The target is the heme ABC exporter ATP-binding protein CcmA from Actinomycetota.

Target sequence: MPRIGQESVAPSPAVPLTPHPSSSASSTDAPPRSHVAVARSVDVRIGRTRVLAGLDFTVAPGEVVGVTGPNGSGKSTLLRVLATLRRPAAGSLEILGRSWPHVSTPEVRRRIVLVGHDPGLHPDLTLAENLELVAALSGESSSSARCALADVGLAAAADRPAGACSEGMRRRSGLARALLCRPQLLLLDEPHASLDVASRPLVAGIADRVTARGGAVVVVTHDVEGANGHLDRVLTLQGGRLTAEARG

Starting nanobody, numbered sequentially along the chain: QVKLEESGGGSVQTGGSLRLTCAASGRTSILLSMGWFRQAPGKEREFVSGIDLSDGDAGYADSVKGRFTISRDNAKNTVDLQMNSLKPEDTAIYYCAARPPARYRRLGEPLAYWGQGTQVTVSS

Modelled complex:
Amino acid sequence: MPRIGQESVAPSPAVPLTPHPSSSASSTDAPPRSHVAVARSVDVRIGRTRVLAGLDFTVAPGEVVGVTGPNGSGKSTLLRVLATLRRPAAGSLEILGRSWPHVSTPEVRRRIVLVGHDPGLHPDLTLAENLELVAALSGESSSSARCALADVGLAAAADRPAGACSEGMRRRSGLARALLCRPQLLLLDEPHASLDVASRPLVAGIADRVTARGGAVVVVTHDVEGANGHLDRVLTLQGGRLTAEARG
Amino acid sequence: QVKLEESGGGSVQTGGSLRLTCAASGRTSILLSMGWFRQAPGKEREFVSGIDLSDGDAGYADSVKGRFTISRDNAKNTVDLQMNSLKPEDTAIYYCAARPPARYRRLGEPLAYWGQGTQVTVSS
């Protein structure tokens, strides 16, 4: 009669690595928050360089997070990962409740706006024509496009070809695009770089509008002092990882 | 400095409706936005809806879009959440939240002010 053996279970790796929150240490503070974006142990390589190396990142609804670090530290790479424009080599990414591959679908991507150095404007169209196309794709009226340009101080330049505009004007047009797209995740790559000090309220105002709807904002900048007045927290990117900025 | 008081919670059957109200008092002039979060037993708190107090622009979580409507009355300093076509999955404690602009963090303002919550129960 064959013996039906239950194999002894090897020491199980099933022990959860993250203990549940202790109920005996419960806080009387606000309940835990959901996240708009979560990156866990993310790796990214560019060529032979490991640009992000076990990176952890979160941002919550209504939060504005700053990311700083020297040029070449991977700040733009982090934004491209969060924009779903670069898939991590390892780790996990969740944006708006979706992970790869579903995170890269048009449904998710239309709720993300990256305002970077490249404005994404067709150089032969006017600023107004460029934003009218964006408005049409977003279900907004043509007049919304011109209002967005006026909101960023470009009403007088609205009929100028994008290719004839200065870098600062093209950067402001990118911010106007963000106003039209109404993102749930707004990613800003050095948004103050082409703006004078008097124009800093523009970036903060746009971030406030996104967060008022429950969206999240990530601002990459090397100038923390200039941007710090509207940031909820600041993280430093170094060695491919993020660390919280220490108090004082 | 800002106090939030929720009302309108209760029990309804699937398909029913409820209207939650959040009344803000104190230094309400510093507020940029108000909104609602909810927490079901054993789950993390999740965003439900938020509204910009200056222009009424509103956002909704995917799970409630089309069923819930947020509105404001700046004269009364209130925000309402009209919840229609309720499902058992909507059962949770609903918390009102109110937020000053992010720039106020350096002036000692908290990230958000929270109400104590109101229970919503949707039975099958």
């Amino acid at each position: 009669m064959p013996r039906i053996g239950q194999e002894s279970v090897a020491p199980s790796p099933a022990v959860p690595l993250t203990p549940h929150p202790s109920s005996s240490a419960s806080s009387t503070d606000a309940p835990p928050r959901s996240h708009v974006a979560v990156a866990r142990s993310v790796d990214v390589r560019i060529g032979r360089t490991r640009v992000l190396a076990g990176l952890d990142f979160t941002v919550a609804p209504g939060e504005v997070v700053g990311v700083t670090g020297p040029n070449g530290s991977g700040k733009s790479t982090l934004l491209r990962v969060l924009a779903t424009l670069r898939r991590p080599a390892a780790g996990s990414l969740e944006i708006l409740g979706r992970s790869w591959p579903h995170v890269s679908t048009p449904e998710v991507r239309r709720r993300i706006v990256l305002v970077g150095h490249d404005p994404g404007l067709h150089p032969d169209l006017t600023l107004a024509e460029n934003l009218e196309l964006v408005a049409a794709l977003s279900g907004e009226s043509s007049s919304s496009a011109r209002c967005a340009l006026a909101d960023v101080g470009l009403a007088a330049a609205a009929d100028r070809p994008a290719g004839a505009c200065s870098e600062g004007m093209r950067r402001r047009s990118g911010l106007a695009r963000a106003l039209l797209c109404r993102p749930q995740l707004l990613l800003l790559d050095e948004p103050h770089a082409s703006l004078d000090v008097a124009s800093r309220p523009l970036v903060a105002g746009i971030a406030d509008r996104v967060t008022a709807r429950g969206g999240a904002v990530v601002v990459v900048t090397h100038d923390v002092e200039g941007a710090n007045g509207h940031l909820d927290r600041v993280l430093t990117l170094q060695g491919g990882r993020l660390t919280a900025e220490a108090r004082g | 400095q800002v106090k939030l008081e929720e009302s309108g919670g209760g029990s309804v059957q699937t398909g029913g409706s409820l209207r939650l109200t959040c009344a803000a008092s104190g230094r309400t002039s510093i507020l940029l936005s108000m909104g609602w979060f909810r927490q079901a037993p054993g789950k993390e708190r999740e965003f439900v809806s938020g509204i910009d107090l200056s222009d009424g622009d509103a956002g909704y979580a995917d799970s409630v879009k089309g069923r819930f409507t947020i509105s404001r009355d700046n004269a009364k300093n209130t925000v309402d959440l009209q919840m229609n076509s309720l499902k058992p999955e909507d059962t949770a404690i609903y918390y009102c939240a109110a937020r000053p602009p992010a720039r106020y963090r350096r002036l000692g303002e908290p990230l958000a002010y929270w109400g104590q919550g109101t229970q919503v129960t949707v039975s099958s």

All structures and effects here are predictions from a model, not measurements, and real binding may differ.

The first step made two replacements in the binder's CDR2, D52W and D55Q. D52 had rested against target A212, while D55 had no lasting contact. The pair was predicted to weaken binding greatly. No reliable pose emerged, and the starting design remained the parent sequence. Tryptophan may be too bulky beside the helix carrying A212, though its effect could not be separated from that of D55Q.

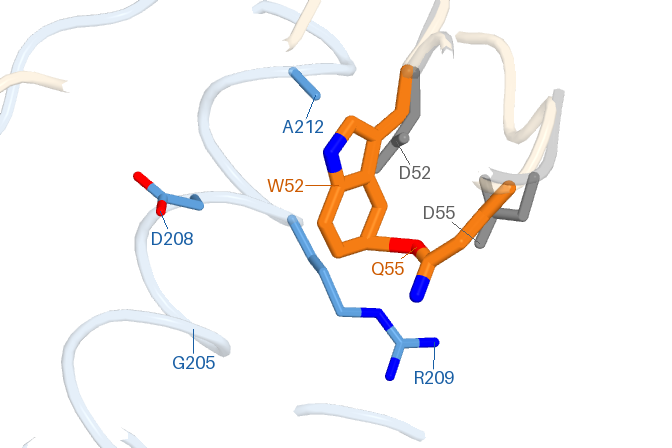
D52W and D55Q overlaid on the earlier pose near target D208, R209 and A212, with old side chains gray, new ones orange and target residues blue. These views use one predicted model apiece and draw its polar contacts as dashes; the text goes by what most predictions agree on, which may be fewer bonds.

Next came Y104F, which removed a hydroxyl from a CDR3 residue with no steady hold on the target. Predicted binding was essentially unchanged, and the replacement was not kept. The pose shifted, but phenylalanine found no partner either, suggesting that the hydroxyl mattered little.

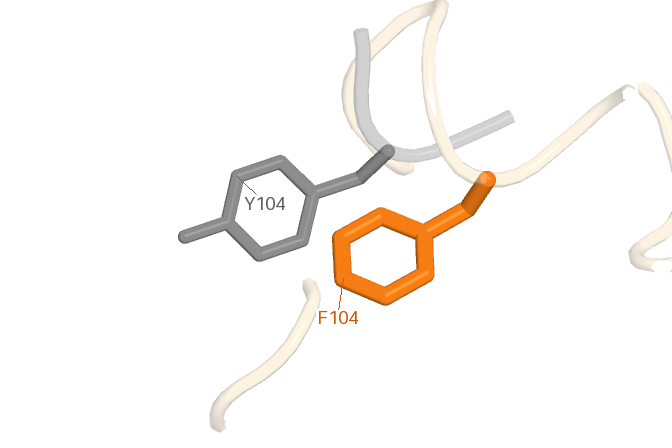
Y104F, with no target residue near enough to be drawn.

The third step combined P101D and A102S in CDR3. P101 had only grazed target D208, whereas A102 hydrogen-bonded to D208 through its backbone and lay against target H230. The result was a predicted loss. The model could not place this variant with confidence, and it was dropped. An aspartate close to D208 may have been repelled, although the serine could also have contributed.

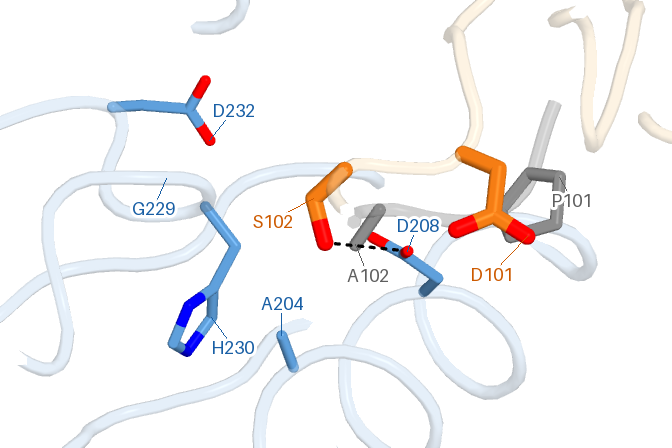
P101D and A102S near target D208, G229 and H230.

P101S then changed the same proline alone, at the edge of target D208. By the model, this variant was much less likely to bind. It had no dependable pose and was set aside. So light a contact hardly explains the loss, but a polar side chain may be poorly suited to this part of the loop.

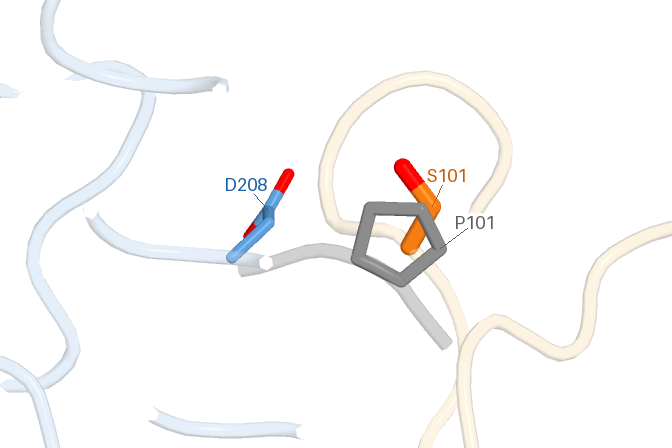
P101S laid onto the earlier pose beside target D208.

In CDR2, G59S added a side chain where glycine had just brushed target R213. This was expected to hurt badly. The model found no convincing arrangement, so the glycine stayed. Perhaps there was too little room against the end of the target helix, or the binder's backbone needed glycine's flexibility.

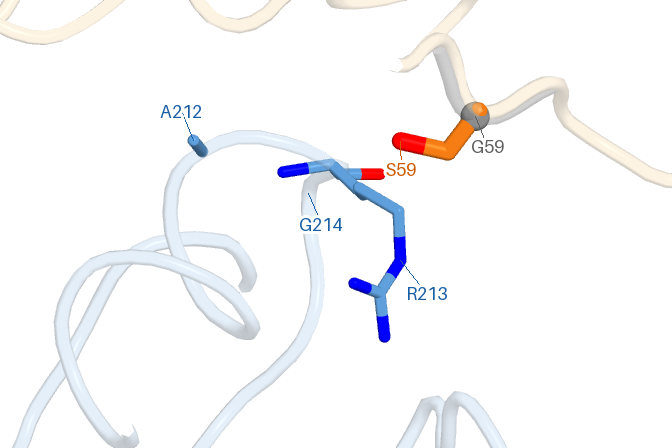
G59S laid onto the earlier pose near target A212, R213 and G214.

Step six paired R103Y with L111E in CDR3. R103 had made a backbone-to-backbone hydrogen bond with target G229, and L111 had leaned on target D232. A large predicted loss followed. With no reliable pose, the pair was discarded. Glutamate next to the acidic D232 is a plausible cause, but neither replacement was tested alone.

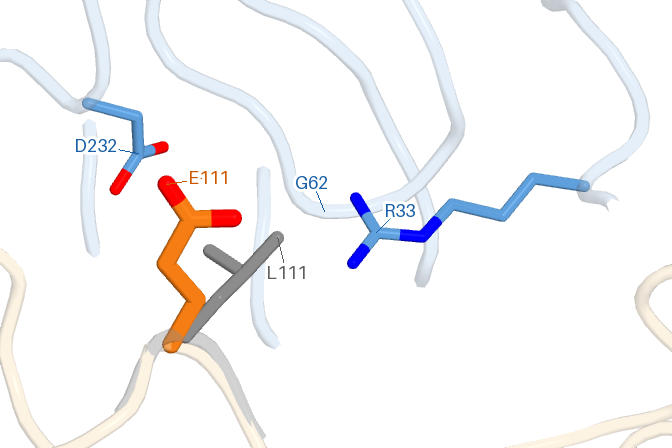
L111E laid onto the earlier pose near target R33, G62 and D232.

R106S and Y113D came next, also in CDR3. R106 had lain against target N228, and Y113 had no regular contact. Together they were predicted to strengthen binding greatly, and the variant became the parent sequence. Neither new residue held the target steadily. Instead the pose shifted, bringing binder E44 against target P32, binder L107 against target L231, and binder D62 into a salt bridge with target R98. The benefit therefore seemed indirect, perhaps arising from how the loop sat.

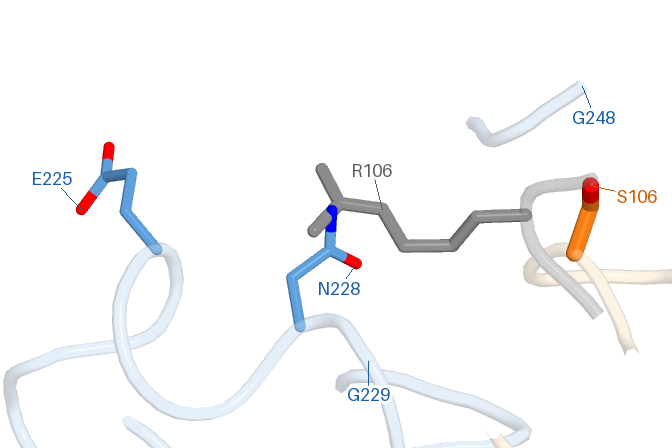
R106S near target E225, N228 and G229.

On this new parent sequence, R99Y replaced a CDR3 arginine that hydrogen-bonded to the backbone of target G62 and to both the backbone and side chain of target T211. The model made binding far less likely. No trustworthy pose remained, and the replacement was rejected. Arginine's long side chain can donate hydrogen bonds in several directions, which a tyrosine probably could not reproduce.

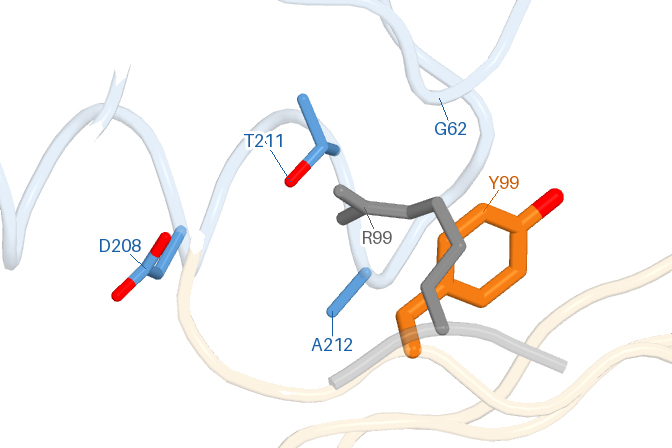
R99Y near target G62, D208, T211 and A212.

The following step joined R99L with L111Q, changing the arginine bonded to target G62 and T211 and the leucine now nestled against target E63 and D232. The pair was expected to hurt severely. It gave no settled pose and was not carried forward. Leucine's side chain cannot form hydrogen bonds, which may be explanation enough, so the glutamine's share was unclear.

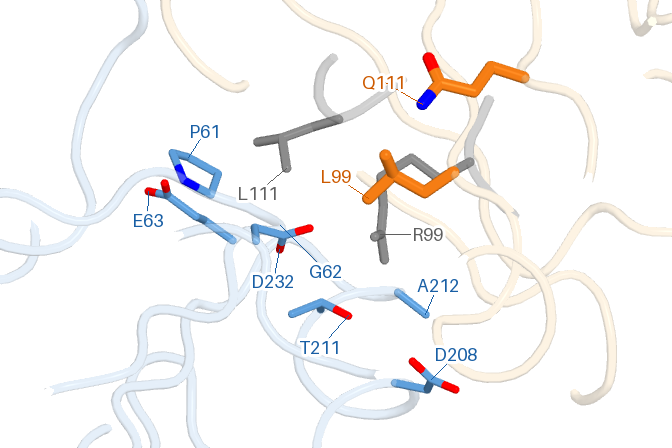
R99L and L111Q laid onto the earlier pose near target G62, E63, T211 and D232.

R99D and R105D reversed two CDR3 charges. R99 had been bonded to target G62 and T211, and R105 had formed a salt bridge with target D232. Predicted binding weakened sharply. The model could not dock the variant reliably, and both arginines stayed. The aspartates would have faced an already acidic patch around target D208 and D232, so repulsion probably compounded the lost bonds.

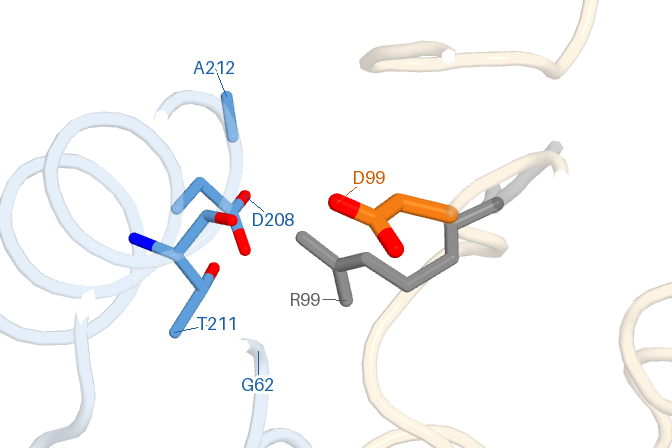
R99D laid onto the earlier pose near target G62, D208 and T211.

Step eleven, S106R, restored the original arginine where serine had made no lasting contact. This was a predicted gain, and it was kept. The arginine had no steady partner either, but the pose moved, with binder E44 trading target P32 for a hydrogen bond to target S34, and binder E46 settling against P32. The parent sequence now differed from the start only by Y113D. That singled out the aspartate as the source of the earlier gain, although no direct contact explained its effect.

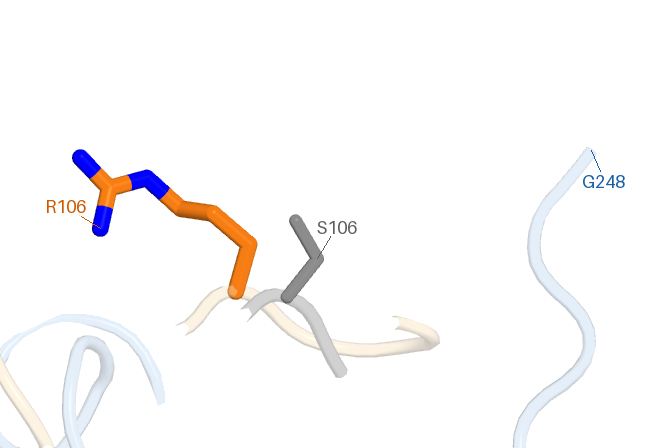
S106R near target G248.

G50W in CDR2 was then tried with P101N in CDR3. The glycine had lightly touched target A212, and the proline had been similarly close to target D208. By the model, the variant was far less likely to bind. It lacked a credible pose and was abandoned. Tryptophan may have crowded the helix, and asparagine was another polar residue at position 101, so either could have been responsible.

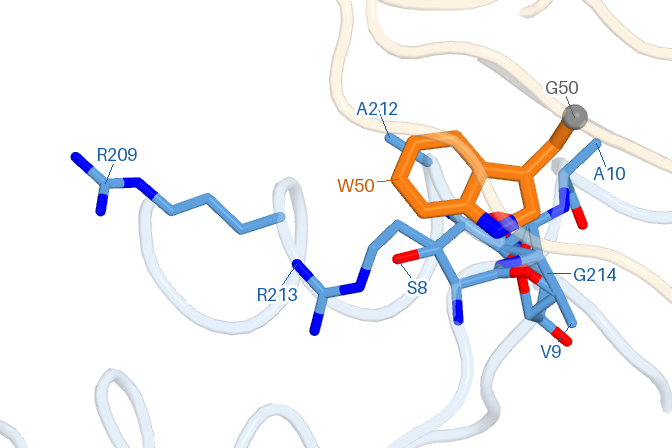
G50W laid onto the earlier pose near target A212, R213 and G214.

L32F in CDR1 and L111M in CDR3 both preserved hydrophobic character. L32 had rested on target D208 and A212, and L111 on target E63 and D232. The model saw no real difference in binding, so the parent sequence stood. Both new residues retained those contacts, and F32 also reached target R209. In the shifted pose, binder R105 gained a salt bridge to D208 while binder E44 lost its bond to target S34. These positions appeared to tolerate other nonpolar shapes, at least in combination.

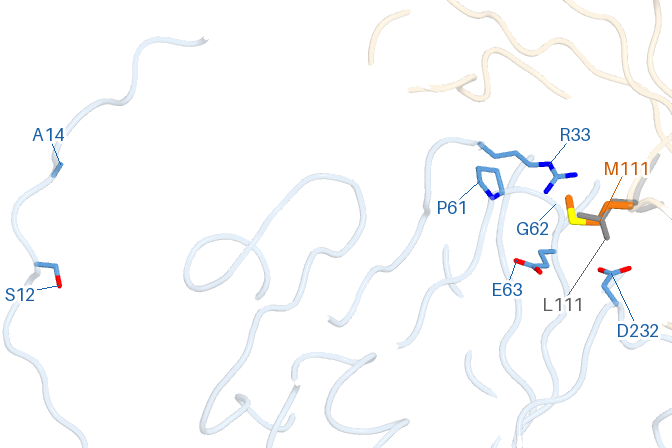
L111M near target G62, E63 and D232.

S33W put a large ring in CDR1, where serine had sat against target A212. It was expected to hurt considerably and was not kept. Tryptophan still touched A212, but the pose changed and binder L111 came away from target D232. The added bulk probably pushed the binder out of its better seating.

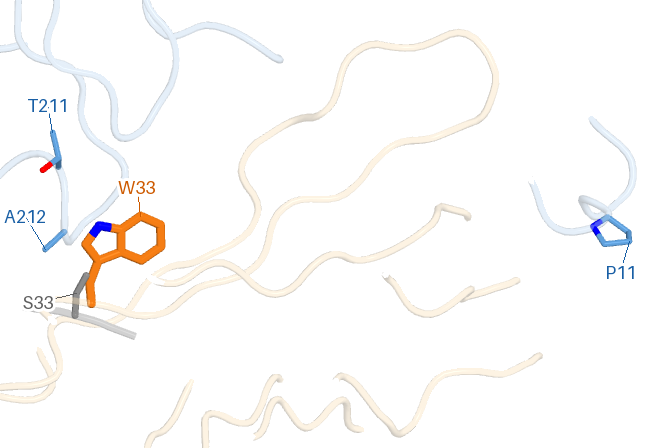
S33W near target P11, T211 and A212.

S33A instead removed the hydroxyl from that same serine beside target A212. The predicted effect was neutral, and serine was retained. Alanine kept the contact despite a shift in pose. Taken with the tryptophan result, this suggested that small size mattered more here than hydrogen bonding.

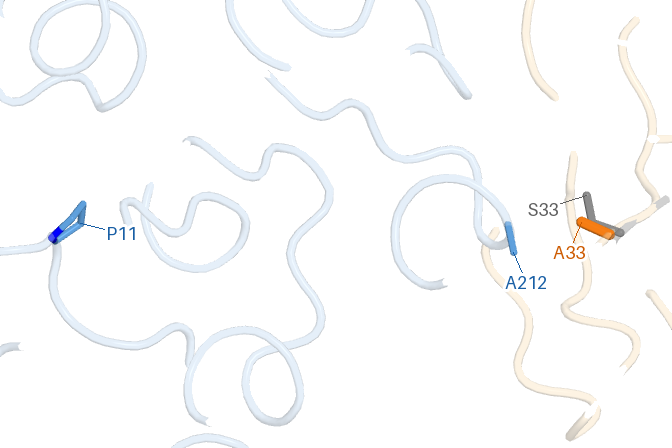
S33A near target P11 and A212.

Step sixteen combined P101A and A112Y in CDR3. P101 had been skimming target D208, while A112 had no consistent contact. The pair was predicted to strengthen binding, and both replacements were adopted. A101 still only grazed D208, but Y112 hydrogen-bonded to the backbone of target P61. As the pose adjusted, binder R105 gained a salt bridge with D208, and binder R45 made a new backbone hydrogen bond to target S34, while binder E44 lost its bond there. Tyrosine's longer reach may have helped, though the credit could not be divided. Proline was evidently not essential at 101, at least alongside Y112.

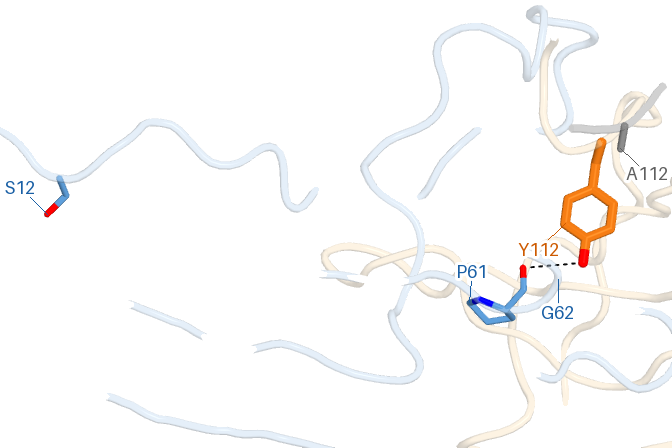
A112Y near target S12, P61 and G62.

That variant was the best overall. Carrying P101A, A112Y and Y113D, it had a confidently modelled interface and was predicted to bind far more strongly than the start.

Its sequence: QVKLEESGGGSVQTGGSLRLTCAASGRTSILLSMGWFRQAPGKEREFVSGIDLSDGDAGYADSVKGRFTISRDNAKNTVDLQMNSLKPEDTAIYYCAARPAARYRRLGEPLYDWGQGTQVTVSS

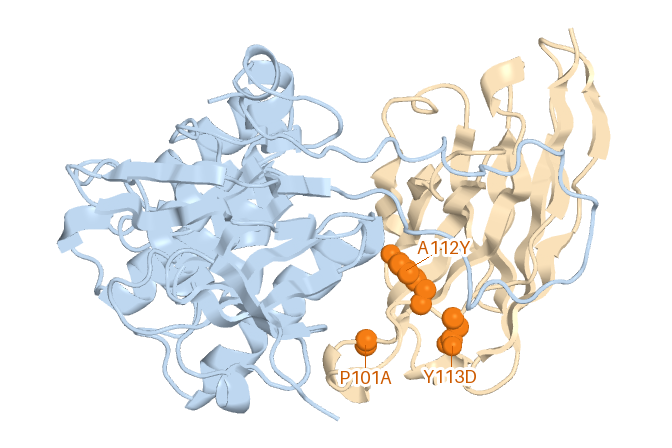
The final complex, with the target pale blue, the binder pale orange and side chains that differ from the start as orange spheres.

The predictions favored a binder that met the target's acidic D208 and D232 with positive charge. Arginine at binder position 99 bonded to the G62 backbone and paired with D232, and every variant lacking it fared much worse. Binder R105 bridged to both acids. Nonpolar residues at 32, 107 and 111 provided packing, against the D208–A212 helix and the target's L231–V234 and G62–E63 stretches. Elsewhere, binder F37 and F47 covered target P61, binder D57 paired with target R182 and R213, and binder D62 paired with target R111, though these residues were never varied.

The model also favored a small residue at 33, glycine at 59, aspartate at 113, and alanine at 101 together with tyrosine at 112. Its results argued against bulky rings beside target A212 at binder position 33, and possibly at 50 and 52. They also argued against polar residues at 101 and, less certainly because those replacements came in pairs, against acidic side chains facing target D208 and D232.